# Mutating a minibinder against a Jiangella anatolica protein

The binder covers a largely helical surface of the nucleotide modification associated domain-containing protein from Jiangella anatolica. This surface combines a proline-containing loop with a helix rich in charged side chains. All structures and outcomes here are computed predictions, not laboratory measurements.

Target sequence: MSCHPSCQHEPIPEPAMSVEDLAEALGHTLPPKKPTLLQETDDSEFGKAASDVFSEAEELLLRKNHDYGSKNISLSPGGPLNGLRVRMWDKMARINNLVDKDVEPSNESLRDSFIDLLNYSAIALMVLDGKWPE

Starting binder, 88 residues: MSIEEEQRAEWRRLARKVIEIAKDDDLYKYPVKKLRRAIEEGGDLEMLLALLHSELQDLVEEHPGNEEAKKIKEQLIELILAWKEANQ

Predicted structure:
Amino acid sequence: MSCHPSCQHEPIPEPAMSVEDLAEALGHTLPPKKPTLLQETDDSEFGKAASDVFSEAEELLLRKNHDYGSKNISLSPGGPLNGLRVRMWDKMARINNLVDKDVEPSNESLRDSFIDLLNYSAIALMVLDGKWPE
Amino acid sequence: MSIEEEQRAEWRRLARKVIEIAKDDDLYKYPVKKLRRAIEEGGDLEMLLALLHSELQDLVEEHPGNEEAKKIKEQLIELILAWKEANQ
């Protein structure tokens, strides 16, 4: 022991709880009740805050696509993923500058930069899935 | 002068115009520094085009009333299309 003496009886596989008991304790029924646990998290204060951020980003993404279309990403030299990584590098540089400088940036400017990063990642996933328009 | 040398010269011309638009905005301090370095050092033309394209998209979106930025972006798109044709 040792984990030292307190670990001398390292558990041998005796199930402390059945699979059914564990599922109930976690708010599951096997399948399809795994989403039930996630739904309880979504109804929480944390879940709502997270959902609100993704909803805001989605609304902006849809509005920018309506206003500007998909060709800024599709036409990117080197392809859409190359264009996205360049944009993400520049957005991080802007965030670093805002975080590091003496002048007080507005929280809106930082927030806008992080929302743009979130949406660039979403666009990248759409490109990888073949769902971003050419 | 080769096609590539002409395209690099045009890239530098457009990049200098972007720097003039963005140089006084602290939020573009890093992109301006990066563009100045790219003008001095050169580099992979594909990446240079991607860099400037990204910066101009951002400028046009943040400053929708800046007609000079829109004009520069149109010129860059023409350069990108010419570059793509030359590389087929």

At the start, binder helices 3 and 4 surround the target's Pro77 and reach its Asn72, while helices 2 and 3 meet its charged Arg87, Asp90, Lys91 and Arg94. Each round mutates the best design so far, called the template.

## Round 1: Leu27Arg, Leu49Glu and His53Asp

Q: True or false: Leu27Arg, Leu49Glu and His53Asp together weaken binding.

A: True, predicted binding is far weaker, and the template stays. In the template, binder Leu27 rests against the target's Arg94 and Leu49 against its Pro77, while His53 lies on its Asn72 and hydrogen-bonds to its Arg87. The variant has no reliable docked position. Placing charges at three packed sites is a plausible cause, but their effects cannot be separated.

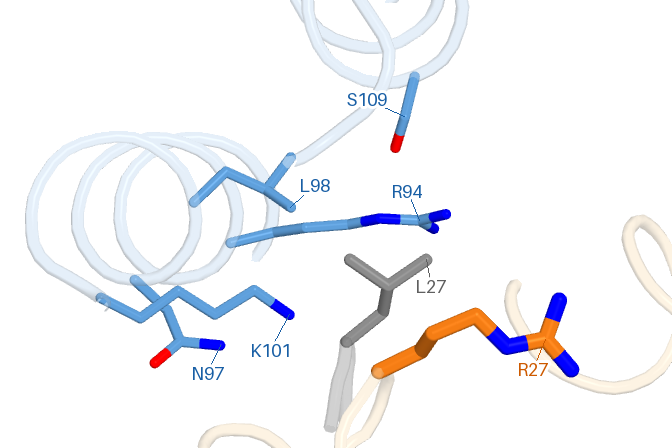
Leu27Arg, with the variant overlaid on the earlier pose, shows the old side chain in gray, the new in orange, and target residues including Arg94 and Leu98 in blue. Each close-up shows one of several predicted models, with close polar atoms joined by dashes; some don't hold up in repeat predictions, and the text doesn't count them.

## Round 2: Ile77Glu

Q: Does Ile77Glu compromise binding relative to the template?

A: No, it is a predicted improvement and becomes the template. Binder Ile77, in helix 4, has no consistent contact with the target, and glutamate only grazes the target's Asn72. A polar side chain may suit this interface edge, though so faint a contact hardly explains the gain.

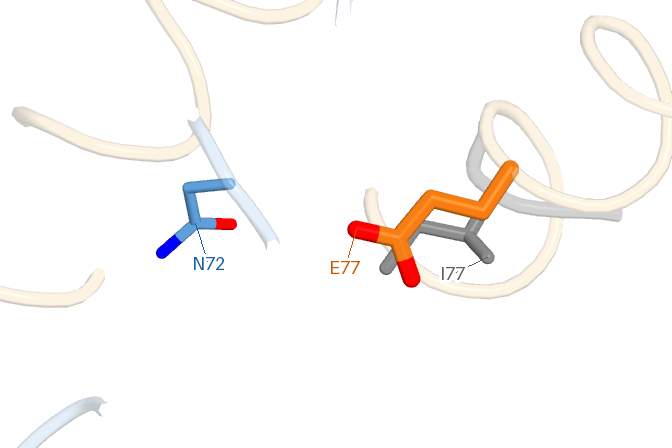
Ile77Glu is shown with the target's Asn72.

## Round 3: Tyr30Phe and Glu46Met

Q: Could Tyr30Phe with Glu46Met weaken the interaction?

A: Unlikely; predicted binding stays similar, and neither is kept. Either ring at binder position 30, in helix 2, lies against the target's Ala93. Methionine at 46, in helix 3, covers the target's Pro77 and Gly78 as glutamate does. Both mutations remove polar groups while preserving the packing, which may be why little changes.

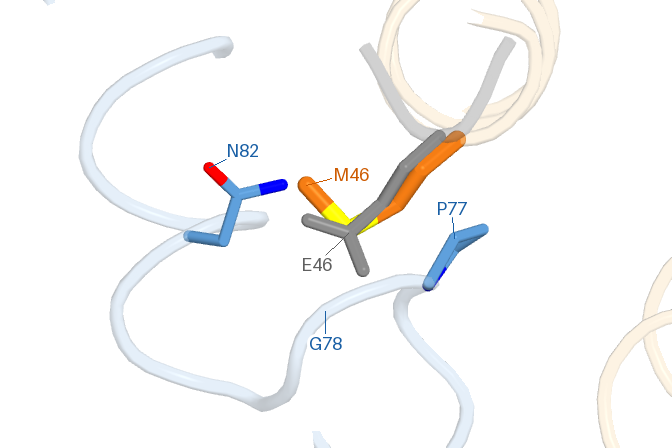
Glu46Met is shown with the target's Pro77, Gly78 and Asn82.

## Round 4: His53Gln and Glu62Asp

Q: What would you expect from His53Gln with Glu62Asp?

A: Expect weaker binding, so the template stands. In helix 3, binder Gln53 hydrogen-bonds to the target's Ser76 and Arg87 but lacks histidine's packing on Asn72. Binder Asp62 gains a salt bridge to the target's Arg94, where glutamate has no stable partner.

Neighbors shift too. Binder Gln57 trades its packing on the target's Asn72 and its bond to Arg87 for a bond to Asn72. Binder Ala50 leaves the target's Pro77, and binder Asp58 nears the like-charged target Asp90. These costs seem to outweigh the new bonds.

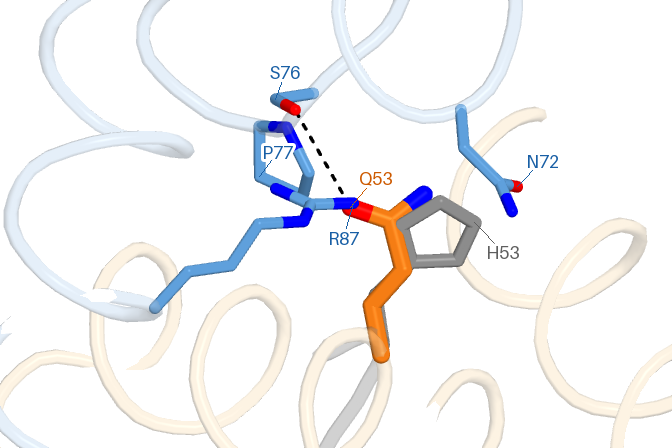
His53Gln is shown with the target's Asn72, Ser76, Pro77 and Arg87.

## Round 5: Met47Asn, Glu55Tyr and Asp58Trp

Q: Would swapping in Met47Asn, Glu55Tyr and Asp58Trp improve the template?

A: No, it is a large predicted setback and is discarded. In the template's helix 3, Met47 rests on the target's Val86, Glu55 sits near its like-charged Asp90, and Asp58 forms salt bridges with its Lys91 and Arg94. No dependable complex emerges for the variant. Losing those bridges and adding two bulky rings could be responsible, as could putting a polar group against valine.

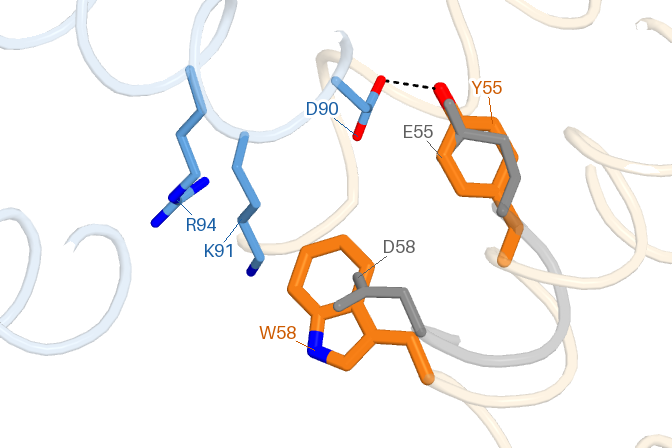
Asp58Trp and Glu55Tyr are shown with the target's Asp90, Lys91 and Arg94.

## Round 6: His53Gln

Q: Is the His53Gln variant a stronger or weaker binder than the template?

A: Much weaker, by prediction, and it is dropped. Binder His53 lies against the target's Asn72 and hydrogen-bonds to its Arg87. Glutamine instead bonds to the target's Ser76 and the backbone of Asn72, while binder Gln57 switches its bond from Arg87 to Asn72. Flexible glutamine apparently cannot replace the flat ring, which suggests this mutation also contributes to the loss in round 4.

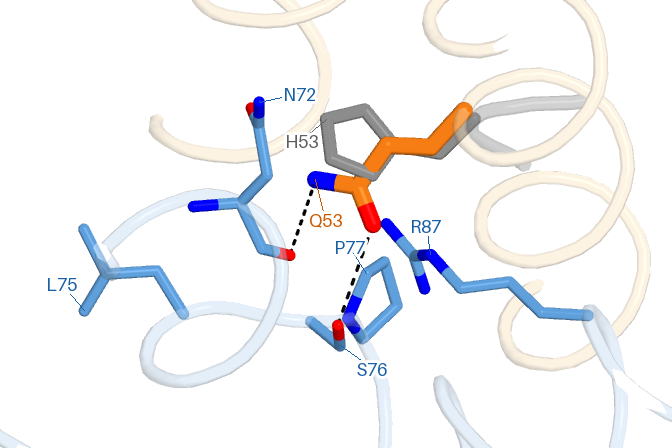
His53Gln is shown with target residues including Asn72, Ser76 and Arg87.

## Round 7: Glu46Met and Leu51Tyr

Q: True or false: Glu46Met with Leu51Tyr makes the binder weaker.

A: False, predicted binding is stronger, and both enter the template. Binder position 46 still covers the target's Pro77 and Gly78. In the same helix, Leu51 only brushes the target's Val86 and Asp90, whereas tyrosine settles against Val86. Fuller contact with this hydrophobic side chain may help, especially as Glu46Met brings no evident gain in round 3, but Leu51Tyr is not tested alone.

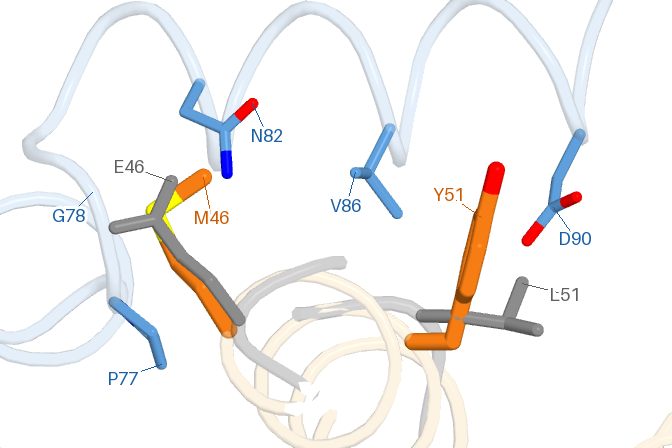
Glu46Met and Leu51Tyr are shown with target residues including Pro77, Gly78 and Val86.

## Round 8: His53Gln

Q: Does His53Gln compromise binding relative to the updated template?

A: Yes, predicted binding suffers, so histidine stays. Glutamine again replaces packing on the target's Asn72 with hydrogen bonds to that residue's backbone and to Ser76. Here binder His53 shows no bond to the target's Arg87 to begin with, so lost ring packing is the more consistent explanation.

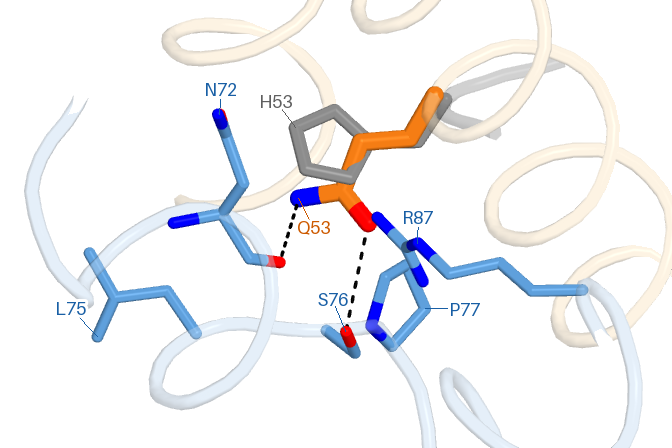
His53Gln is shown with the target's Asn72, Leu75, Ser76, Pro77 and Arg87.

## Round 9: Lys29Ser, Glu55Met and Lys84Met

Q: Could Lys29Ser, Glu55Met and Lys84Met weaken the interaction?

A: Unlikely; they are predicted to strengthen it, and all are carried forward. Binder Ser29 skims the target's Asn97, where lysine makes no lasting contact. Met55 has no steady partner, but it removes a negative charge beside the target's Asp90. Met84 keeps lysine's packing on the target's Leu75 while losing the hydrogen bond to its backbone.

Binder Ser54 also gains a hydrogen bond to the target's Asp90, and binder Leu27 a backbone bond with its Arg94. Relieved repulsion is a reasonable explanation, though no mutation is isolated.

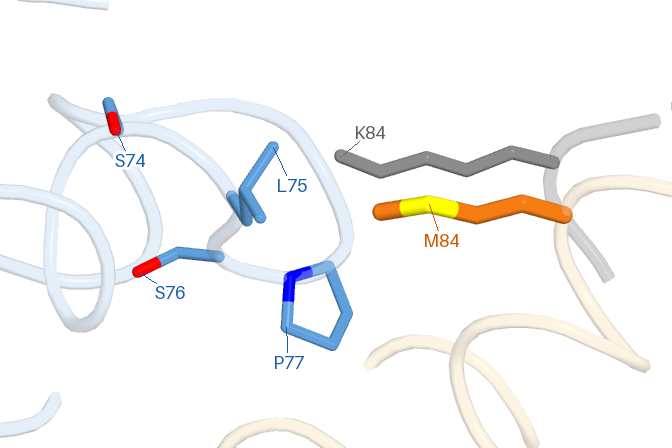
Lys84Met is shown with the target's Ser74, Leu75, Ser76 and Pro77.

## Round 10: Tyr30Phe

Q: What would you expect from Tyr30Phe alone?

A: Expect roughly unchanged binding; the template keeps tyrosine. Binder Tyr30 contacts the target's Asp90 and Ala93, and phenylalanine contacts its Trp89 and Ala93. As in round 3, the hydroxyl appears dispensable when a ring still covers the alanine.

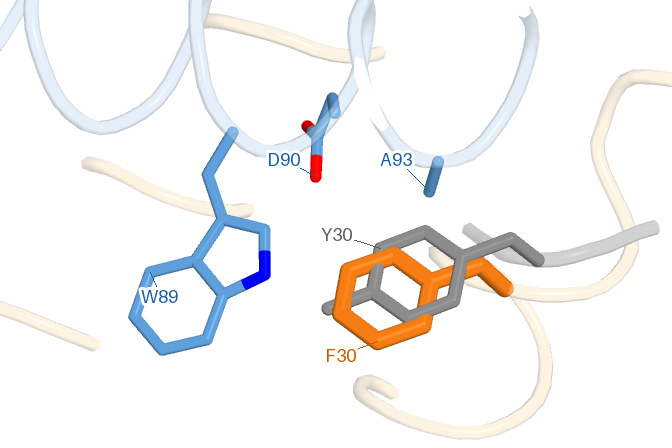
Tyr30Phe is shown with the target's Trp89, Asp90 and Ala93.

## Round 11: Lys34Pro and Met84Pro

Q: Would swapping in Lys34Pro and Met84Pro improve the template?

A: No, predicted binding falls sharply, and both are rejected. In the template, Lys34 forms a salt bridge with the target's Asp90, and Met84 lies against its Leu75. The variant cannot be placed on the target with confidence. Proline lacks the backbone hydrogen that helices rely on, so these mutations may distort helices 2 and 4 besides removing both side chains.

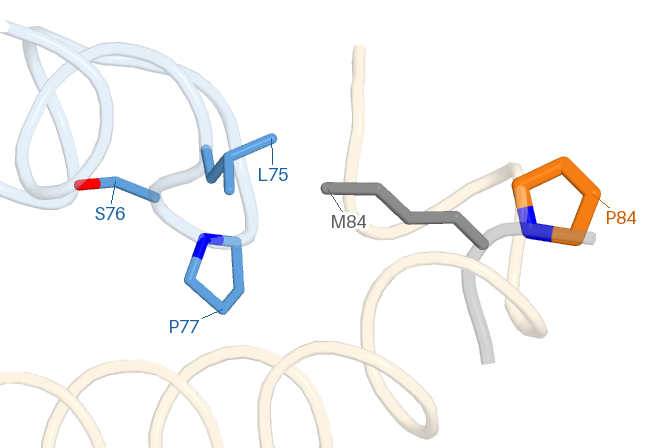
Met84Pro is shown with the target's Leu75, Ser76 and Pro77.

## Round 12: Lys34Arg and Met84His

Q: Is the variant with Lys34Arg and Met84His stronger or weaker than the template?

A: Stronger, by prediction, and it becomes the template. Binder Arg34 preserves the salt bridge with the target's Asp90, using a broader charged group. His84 exchanges methionine's packing on the target's Leu75 for a hydrogen bond to its backbone, a bond lysine also makes at this position. Binder Asp26 adds a backbone bond with the target's Asn97. Either mutation, or both, could supply the gain.

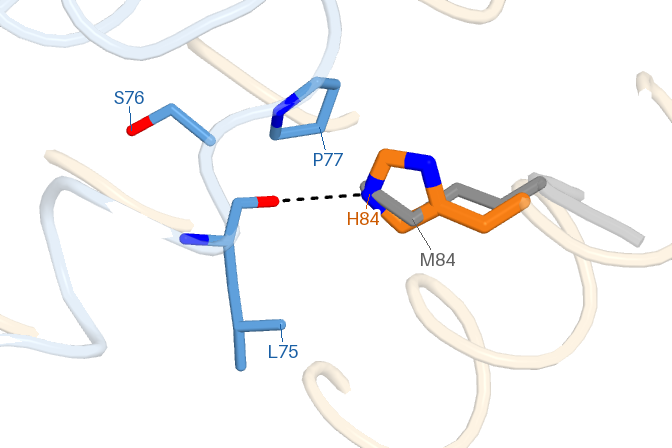
Met84His is shown with the target's Leu75, Ser76 and Pro77.

## Round 13: Arg34Leu and Ser54Gln

Q: True or false: Arg34Leu with Ser54Gln weakens binding.

A: True, modelled binding is far weaker, and the template is unchanged. Binder Leu34 cannot form the salt bridge with the target's Asp90. Gln54 presses against the target's Arg87 and Asp90 but loses serine's hydrogen bond to the latter.

Binder Tyr51 picks up packing and a hydrogen bond with that aspartate, yet the binder's loop loses the Asp26 bonds to the target's Asn97 and the Leu27 packing on its Arg94. Removing two partners of the aspartate, perhaps with crowding from glutamine, probably unsettles this side of the interface.

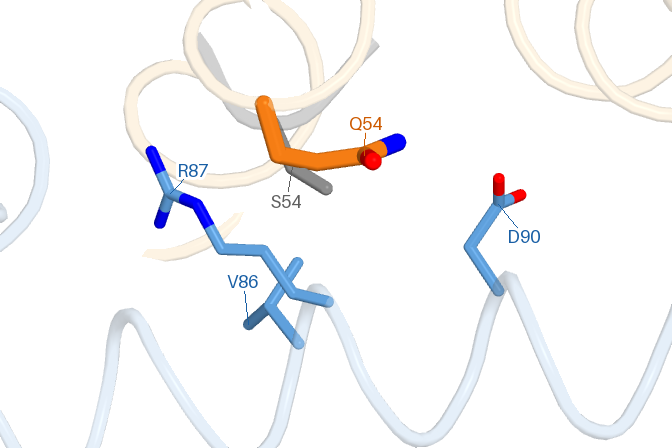
Ser54Gln is shown with the target's Val86, Arg87 and Asp90.

## Round 14: Leu27Asp

Q: Does Leu27Asp compromise binding relative to the template?

A: No, the predictions roughly match, and leucine stays. Binder Leu27 touches the target's Arg94 and Leu98; aspartate gives up Leu98 but holds Arg94 through packing and a backbone hydrogen bond. Binder Glu62 gains salt bridges to the target's Lys91 and Arg94, while binder Asp58 loses its bridge to Arg94 and Asp26 loses a bond to the target's Asn97. These exchanges seem to cancel.

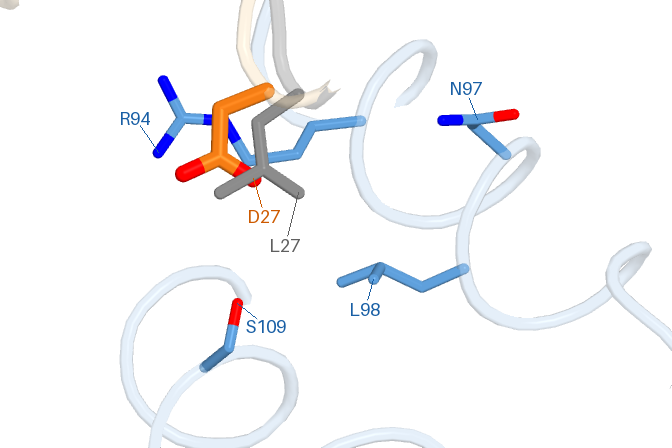
Leu27Asp is shown with target residues including Arg94, Asn97 and Leu98.

## Round 15: Met46Thr and Met47Tyr

Q: Could Met46Thr with Met47Tyr weaken the interaction?

A: Yes, greatly in the prediction, so neither is kept. The shorter binder Thr46 reaches the target's Pro77 but no longer Gly78. Tyr47 lies on the target's Val86, whereas methionine lies on its Asn82.

Farther away, binder Arg34 loses its bridge to the target's Asp90, Tyr30 its packing on the target's Trp89, and Asp26 a bond to the target's Asn97. Binder Glu62 gains a bridge to the target's Arg94. Such scattered changes suggest that the new shapes shift how the binder sits.

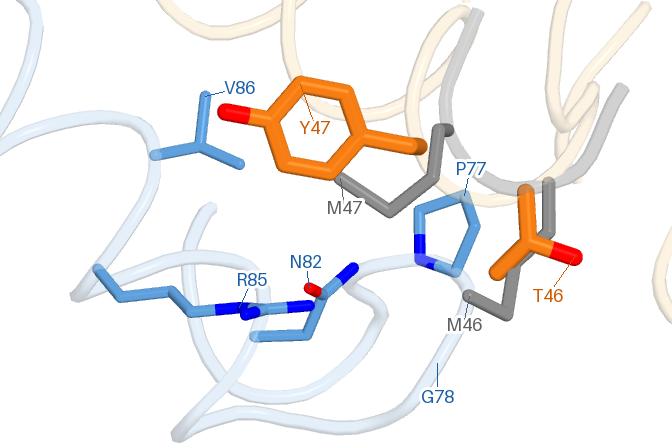
Met46Thr and Met47Tyr are shown with target residues including Pro77, Gly78, Asn82 and Val86.

## Round 16: Asp26Phe and Tyr51Gln

Q: What would you expect from Asp26Phe with Tyr51Gln?

A: Expect about the same binding, leaving the template in place. Binder Asp26 hydrogen-bonds to the target's Asn97 and forms a salt bridge with its Lys101; phenylalanine instead lies across both and Leu98. Binder Gln51 retains tyrosine's contact with the target's Val86. Binder Ser29 gains a bond to the target's Asn97, and binder Glu62 gains bridges to its Lys91 and Arg94. The new contacts plausibly offset those lost.

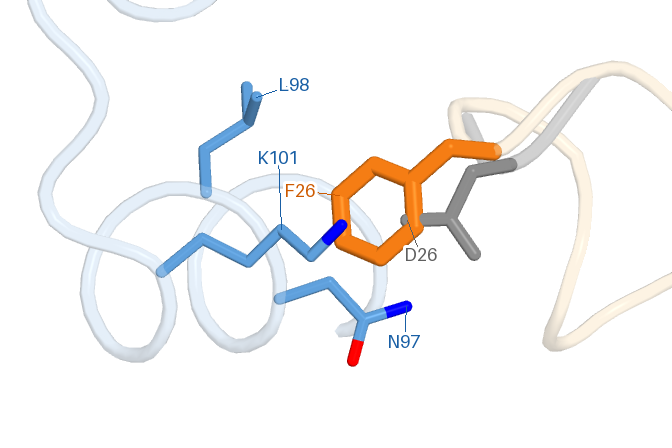
Asp26Phe is shown with the target's Asn97, Leu98 and Lys101.

## Round 17: Tyr51Leu and His53Gln

Q: Would swapping in Tyr51Leu and His53Gln improve the template?

A: No, it is a predicted setback and is not adopted. Binder Leu51 still packs against the target's Val86, although binder Met47 leaves its Asn82. Gln53 trades histidine's packing on the target's Asn72 and bond to Arg87 for bonds to Ser76 and the Asn72 backbone. Since His53Gln is harmful alone in earlier rounds, it is the likelier cause.

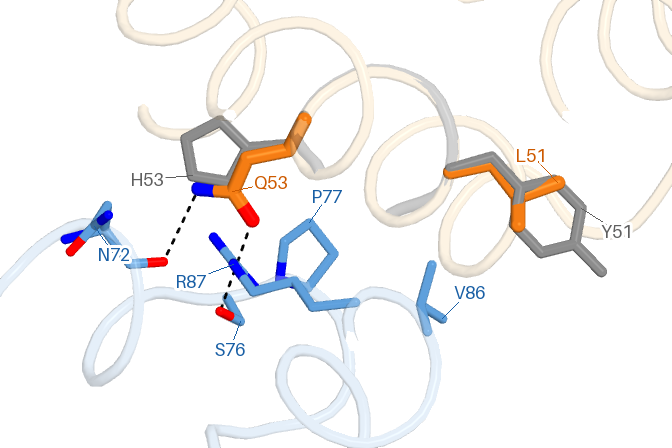
His53Gln and Tyr51Leu are shown with target residues including Asn72, Ser76, Val86 and Arg87.

## The final design

The best design comes from round 12 and carries Lys29Ser, Lys34Arg, Glu46Met, Leu51Tyr, Glu55Met, Ile77Glu and Lys84His. It is predicted to bind far better than the starting design, with a confidently modelled interface.

Final sequence: MSIEEEQRAEWRRLARKVIEIAKDDDLYSYPVKRLRRAIEEGGDLMMLLAYLHSMLQDLVEEHPGNEEAKKIKEQLEELILAWHEANQ

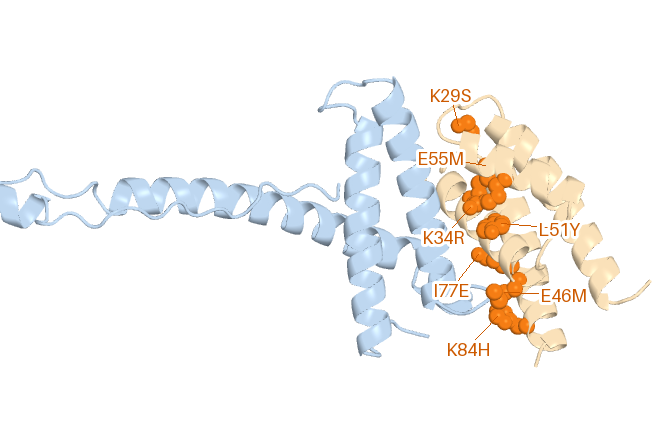
The whole final complex shows the target in pale blue and the binder in pale orange, with side chains that differ from the start as orange spheres.

## What this target wants from a binder

Around the target's Pro77, the predictions favor close packing from binder Leu49, Ile80, Trp83 and a long side chain at 46 that also reaches Gly78. The best-supported single preference is binder His53 against the target's Asn72, with Gln57 beside it and both bonding to the target's Arg87. The favored design also offers the target's Leu75 backbone a hydrogen bond from His84, and has glutamate at the edge position 77.

Along the charged helix, the predictions favor complementary partners: a positive residue at binder position 34, a small hydrogen-bonding serine at 54 and an uncharged residue at 55 near the target's Asp90, with binder Asp58 facing its Lys91 and Arg94. Most of this evidence comes from combined mutations. Either tyrosine or phenylalanine serves at binder position 30, while 26, 27 and 51 appear to tolerate varied chemistry if they keep contact with the target.

The predictions argue against glutamine at 53 and, less specifically, against prolines in the contact helices, several new charges at packed sites, and combinations that reshape positions 46 and 47 or strip away the salt bridges at 34 or 58.